# A minibinder against a Listeria booriae glycosyltransferase

The binder covers a largely hydrophobic surface of a glycosyltransferase family 2 protein from Listeria booriae, where an exposed strand edge lies beside a helix, with charged residues at the rim.

Target sequence: MENERISIIMPSYNSAKTIERAIQSVLAQTYQNLELLIIDDDSSDETCHIIQKIADERIRLIRLKQNGGSAVARNTGIEVATGRYIAFLDSDDRLASKKISMTARFHDCQ

Starting binder, 79 residues: MKLFFPLRELKEFLKKLFSLSESPRRREVLAEAFEMFESPEEFAEYFSMVIRSYASRNVSEEEVEELLRDVREFARERQ

Folding the sequences together gives this model.
Amino acid sequence: MENERISIIMPSYNSAKTIERAIQSVLAQTYQNLELLIIDDDSSDETCHIIQKIADERIRLIRLKQNGGSAVARNTGIEVATGRYIAFLDSDDRLASKKISMTARFHDCQ
Amino acid sequence: MKLFFPLRELKEFLKKLFSLSESPRRREVLAEAFEMFESPEEFAEYFSMVIRSYASRNVSEEEVEELLRDVREFARERQ
Repeated sequence: MENERISIIMPSYNSAKTIERAIQSVLAQTYQNLELLIIDDDSSDETCHIIQKIADERIRLIRLKQNGGSAVARNTGIEVATGRYIAFLDSDDRLASKKISMTARFHDCQ
Repeated sequence: MKLFFPLRELKEFLKKLFSLSESPRRREVLAEAFEMFESPEEFAEYFSMVIRSYASRNVSEEEVEELLRDVREFARERQ
């Protein structure tokens, strides 16, 4: 997996309070060859506005036209991902957990 | 196990699983997919989430739940 592109899929819905912190924890990773796919499930709060203000070329925001749930959002991420590998991260994961693991963090946030 | 899953191979396994109606052939595909995971618990939890996500718009809930039962049963047999 050395230096291969990784797609991190982040389903998002009404996450204005947590989304910026979640994004920054991804961007702070020492592994640089990644894309952050944020699949917004038709948020009605400031979630998308906050995402769009973060200037980083690795961020891809995809806005769904109606709320379909996290499974639909994750599937959209799988469909559009360009990385050799994928991982999932919820939009409310905190920096304090630092351990991003596909088995430990795909949904639960602990 | 790898921290992240290879995208193309994962998609191929999913397409095979949903194209098969026979339990013995499904179990062969599950056995191959299981090699991507470090434990039966990881397989049951993560592969189930990926299956549900992949099927979310195009497959009946009954078909998905049947497949998920197969995944959980497969994992339990290896514990």

The binder's N-terminal loop and the start of helix 1 follow target residues Arg84 to Phe88, while helix 3 lies across target Phe88 and the helix bearing Ala71 to Glu79. All structures and outcomes here are computed, and none has been checked by experiment. Each step mutates the baseline, the best design so far.

## p.Arg8Glu and p.Lys11Arg

In binder helix 1, Arg8 has no steady target contact and Lys11 rests on target Ile78. All told, the double variant is predicted to bind far more weakly. No reliable pose emerges, so contacts cannot show whether the charge reversal or the new arginine is responsible.

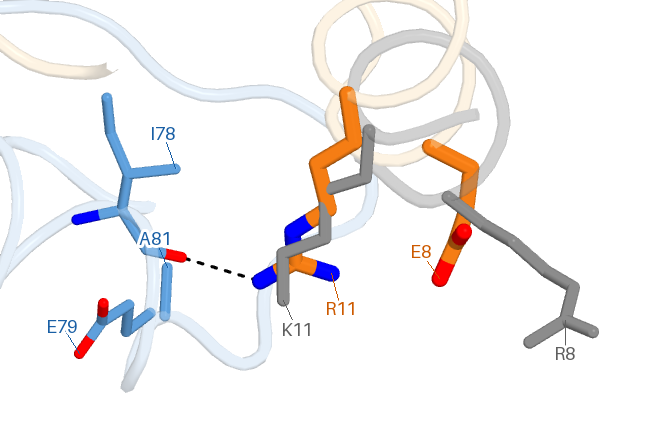
p.Arg8Glu and p.Lys11Arg with target Ile78, Glu79 and Ala81, showing old side chains in gray, new ones in orange and target residues in blue. Dashes in these pictures mark polar contacts in a single prediction; the text goes by what most predictions agree on, which may be fewer bonds.

## p.Ser53Ala

Binder Ser53, in helix 3, touches target Ala71. Replacing it with alanine yields a tighter predicted binder, which becomes the baseline. Ala53 packs against target Arg74 and Asn75. A small nonpolar group probably suits this close approach of helices better than a hydroxyl, which is costly to bury unpaired.

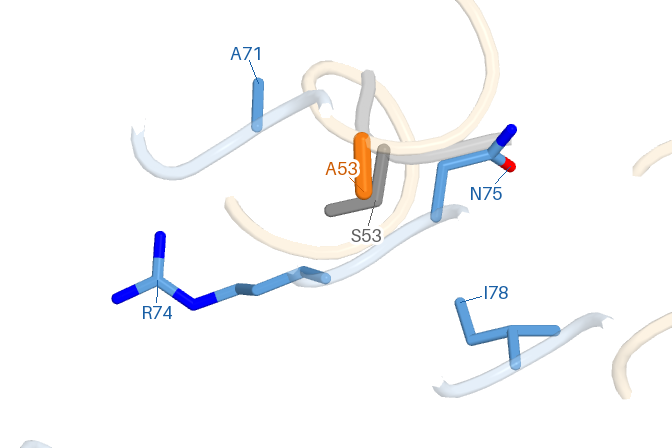
p.Ser53Ala with target Ala71, Arg74 and Asn75.

## p.Leu7Trp and p.Met36Trp

Binder Leu7 packs on target Ala81 and Ile86 and forms a backbone hydrogen bond with Arg84; Met36, in helix 2, has no stable contact. The paired tryptophans weaken predicted binding. Trp7 trades target Ala81 for Ile78, and Trp36 reaches Phe106. Binder Leu10, Lys11 and Ala53 each lose a contact, suggesting that added bulk displaces neighbors.

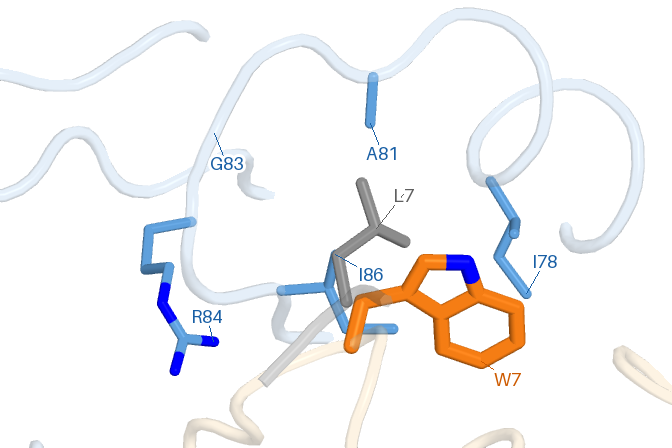
p.Leu7Trp with target Ile78, Ala81, Arg84 and Ile86.

## p.Leu10Lys and p.Ala53Asn

Binder Leu10 lies against target Ile86, and Ala53 against Arg74 and Asn75. With these mutations, predicted affinity falls sharply, and the binder has no dependable placement. Either a charge on the hydrophobic patch or a larger polar group between the helices could be the cause.

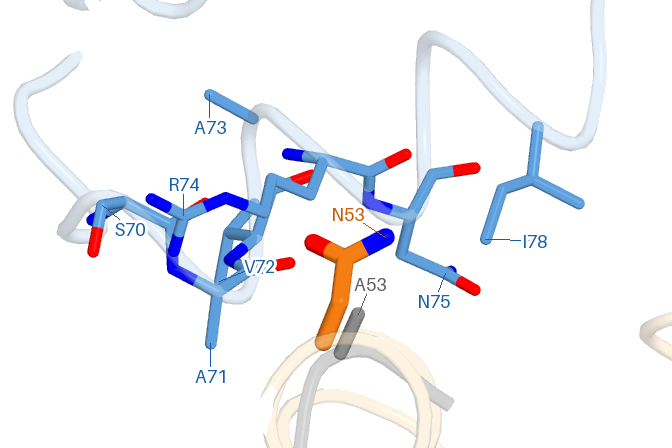
p.Ala53Asn, laid onto the earlier design's pose, with target Ala71, Arg74 and Asn75.

## p.Lys2Ser and p.Phe4Ile

In the binder's N-terminal loop, Lys2 only grazes target Ala87 and Phe88, while Phe4 contacts target Met1, Ile6, Tyr85, Ala87 and Ile100. Once both mutations are introduced, the modelled binder becomes tighter, and both are carried forward. Ser2 packs on target Phe88 and hydrogen-bonds to its backbone. Ile4 keeps the old contacts except Ala87, and binder Pro6 gains target Phe106. Better pairing along the strand edge is plausible, though neither mutation is tested alone.

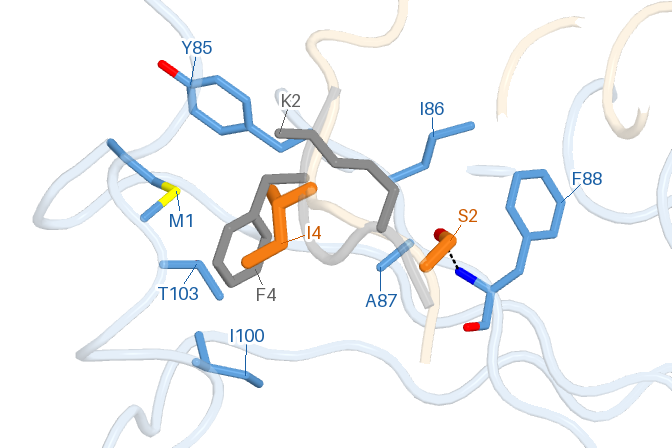
p.Lys2Ser and p.Phe4Ile with target Tyr85, Ala87, Phe88 and Ile100.

## p.Phe5Met and p.Met49Leu

Binder Phe5 pairs its backbone with target Ile86, and Met49, in helix 3, packs on Arg74 and Phe88. Overall, this variant is expected to bind far more weakly. Met5 keeps the backbone bond, but Leu49 misses target Phe88. Binder Met1 and Ser2 also lose contacts, despite new hydrogen bonds to the target's C-terminal end. Methionine's reach may matter at position 49, although losing the ring at 5 could contribute.

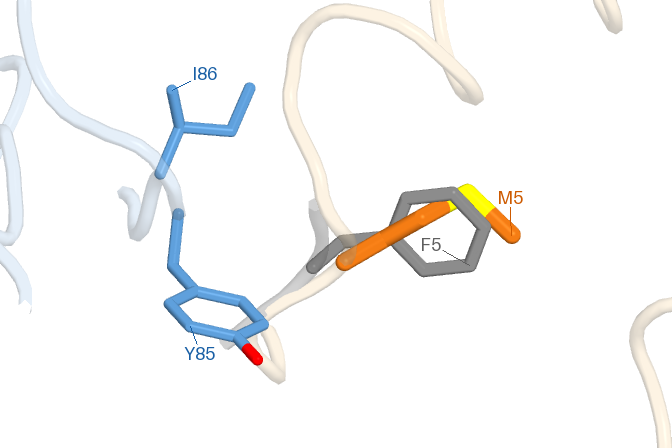
p.Phe5Met with target Tyr85 and Ile86.

## p.Pro6Phe and p.Leu10Met

Binder Pro6 sits on target Tyr85 and Phe106, and Leu10 on Ile86. These mutations yield a much looser predicted binder with no credible pose. Proline's rigidity may shape the entry into helix 1, but its loss cannot be separated from that of the leucine.

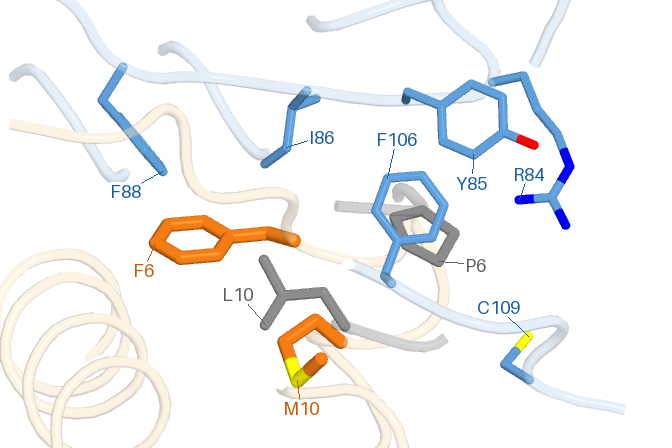
p.Pro6Phe and p.Leu10Met, laid onto the earlier design's pose, with target Tyr85, Ile86 and Phe106.

## p.Ser2Tyr and p.Ala53Gln

Binder Ser2 hydrogen-bonds to target Phe88, and Ala53 fits against Arg74 and Asn75. Enlarging both greatly weakens computed binding, leaving the pose uncertain. Crowding at either site is a reasonable inference.

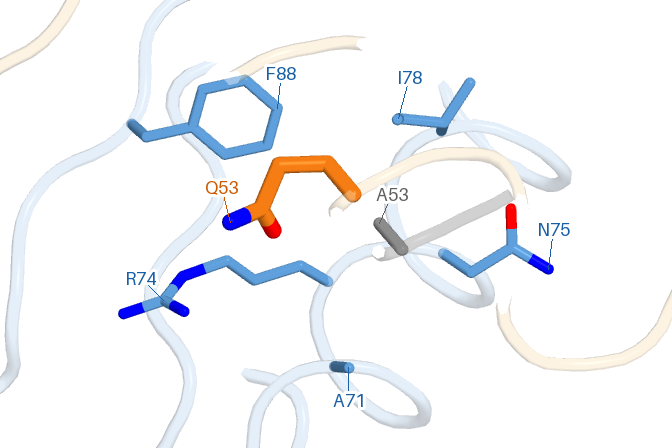
p.Ala53Gln with target Ala71, Arg74, Asn75 and Ile78.

## p.Lys11Arg

Binder Lys11 packs on target Ile78. With arginine here, predicted affinity stays about where it was, and the baseline keeps lysine. Arg11 hydrogen-bonds to the backbones of target Ile78, Glu79 and Ala81, but binder Leu10 loses Ile86, perhaps offsetting the gain. This tolerance points toward p.Arg8Glu as the trouble in the first step, although the baseline has since changed.

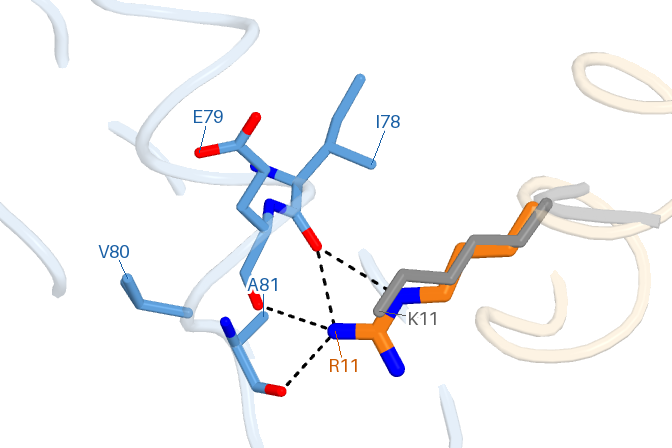
p.Lys11Arg with target Ile78, Glu79 and Ala81.

## p.Leu7Phe

Binder Leu7 joins packing on target Ala81 and Ile86 with a backbone bond to Arg84. Once phenylalanine is introduced, the binder is predicted to be far weaker. The pose shifts, Phe7 merely brushes target Arg84, and binder Met1 loses its hold on Ala87, Leu89 and Leu95. Together with the tryptophan variant, this suggests that the site accommodates aromatic rings poorly.

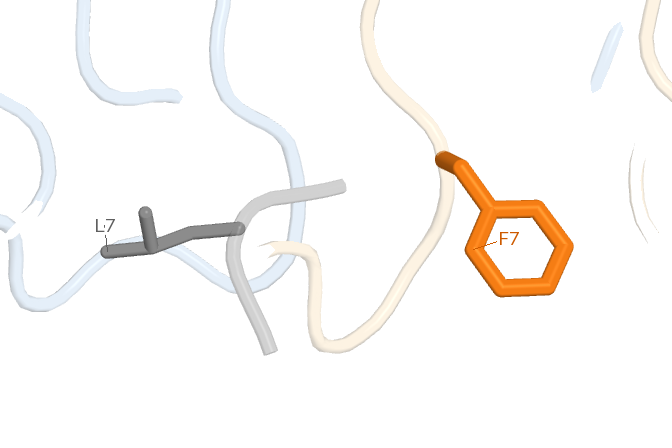
p.Leu7Phe, with the old binder laid onto the new pose and no target residue close enough to be drawn.

## p.Met1Phe and p.Arg52Phe

Binder Met1 nestles among target Ala87, Leu89 and Leu95; Arg52, in helix 3, scarcely reaches Ala71. On balance, the variant binds more weakly in the model. Yet Phe1 adds packing on target Ile8 and Lys99 and a backbone bond to Asp93, while Phe52 packs on Ala71. These contacts do not explain the decline.

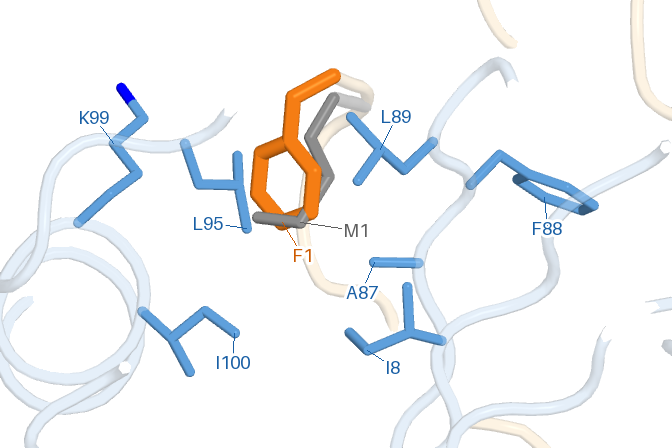
p.Met1Phe with target Ile8, Ala87, Leu89, Leu95 and Lys99.

## p.Ile4Leu and p.Lys11Asn

Binder Ile4 touches target Met1, Ile6, Tyr85 and Ile100, and Lys11 touches Ile78. Applied together, these mutations give a far looser predicted binder that lacks a well-defined pose. Leucine gives up the β-branching that favors extended backbones, and asparagine is shorter and less suited to a helix than lysine. Either could matter.

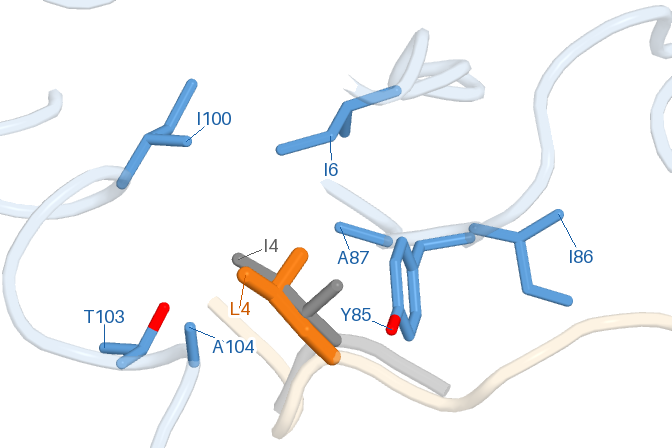
p.Ile4Leu with target Ile6, Tyr85 and Ile100.

## p.Val50Ala

Binder Val50, in helix 3, presses on target Phe88. This truncation weakens predicted binding. Ala50 makes no lasting contact, so valine's extra methyl groups probably supply useful packing against the ring.

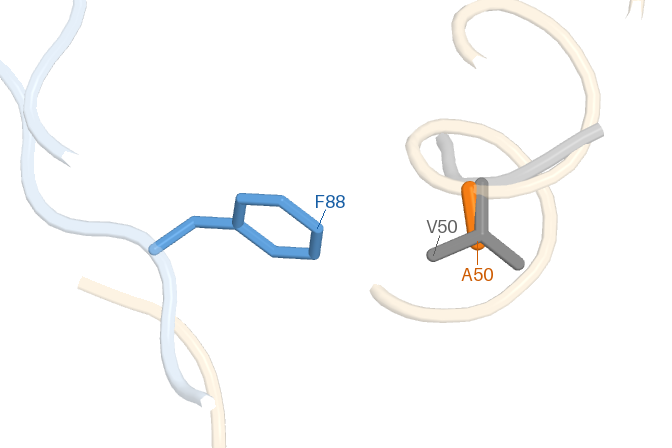
p.Val50Ala with target Phe88.

## p.Ser56Val

Binder Ser56, late in helix 3, contacts target Ala71 and Val72. With valine, computed affinity is essentially unchanged, and serine stays. Val56 also reaches target Asn75, while binder Ala53 exchanges packing on that residue for a backbone hydrogen bond. The position appears to accept either small side chain.

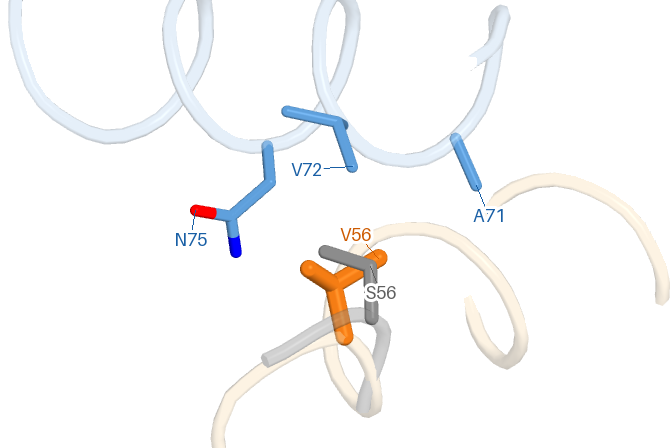
p.Ser56Val with target Ala71, Val72 and Asn75.

## p.Ile4Met and p.Phe5Trp

Binder Ile4 fills the patch around target Ile6, Tyr85 and Ile100, while Phe5 bonds to the Ile86 backbone. Once both are replaced, the modelled binder becomes weaker. Met4 packs only on target Ile6 and Ala104, Trp5 retains the backbone bond, and binder Tyr46 loses target Phe88. Poorer packing may be responsible, through either mutation.

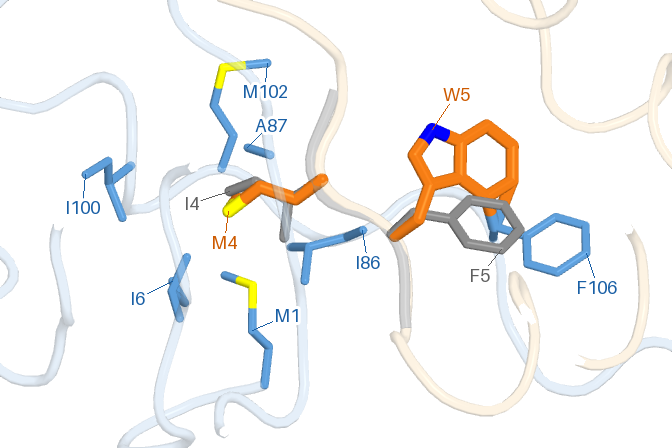
p.Ile4Met and p.Phe5Trp with target Ile6, Ile86 and Ile100.

## p.Ser21Arg and p.Met36Phe

Binder Ser21, in a loop, has no steady target contact, and Met36 only skims target Arg105, Phe106 and His107. All told, the variant is predicted to bind more strongly and becomes the baseline. Arg21 still lacks a stable contact, Phe36 grazes target Phe106 and Gln110, and binder Pro6 loses Phe106. The contacts leave the gain unexplained.

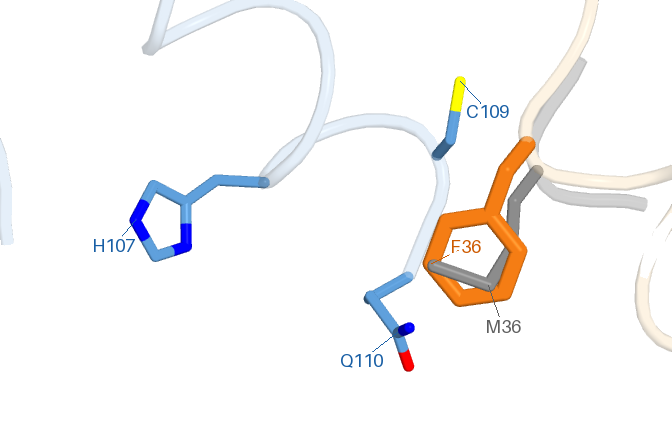
p.Met36Phe with target His107, Cys109 and Gln110.

## What the target asks of a binder

The best design carries p.Lys2Ser, p.Phe4Ile, p.Ser21Arg, p.Met36Phe and p.Ser53Ala. It has a confidently modelled interface and is predicted to bind far better than the starting binder.

Final sequence: MSLIFPLRELKEFLKKLFSLRESPRRREVLAEAFEFFESPEEFAEYFSMVIRAYASRNVSEEEVEELLRDVREFARERQ

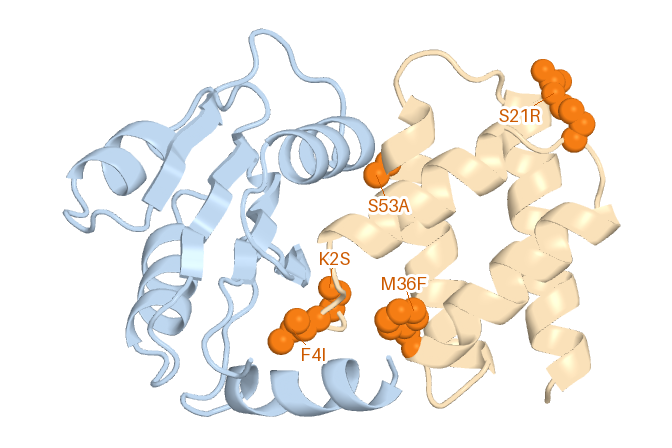
The final complex, with the target in pale blue, the binder in pale orange and side chains that differ from the start as orange spheres.

The predictions favor an extended binder segment whose positions 2, 5 and 7 pair with the backbones of target Phe88, Ile86 and Arg84. Along it, they favor small Ser2 together with branched Ile4, and hydrophobic packing from Met1, Pro6, Leu7 and Leu10. In helix 3, Met49 and Val50 join Tyr46 in covering target Phe88, while alanine suits position 53. At the rim, binder Glu9 and Arg57 form salt bridges with target Arg84 and Glu79, though neither is varied. Binder position 11 accepts lysine or arginine, and 56 accepts serine or valine.

The models argue against an aromatic ring at binder position 7 and against trimming Val50. From paired mutations alone, they also caution against acid at 8, replacing Leu10, and larger residues at 2 or 53. Close fit appears to matter more than extra contacts, which do not reliably raise predicted affinity.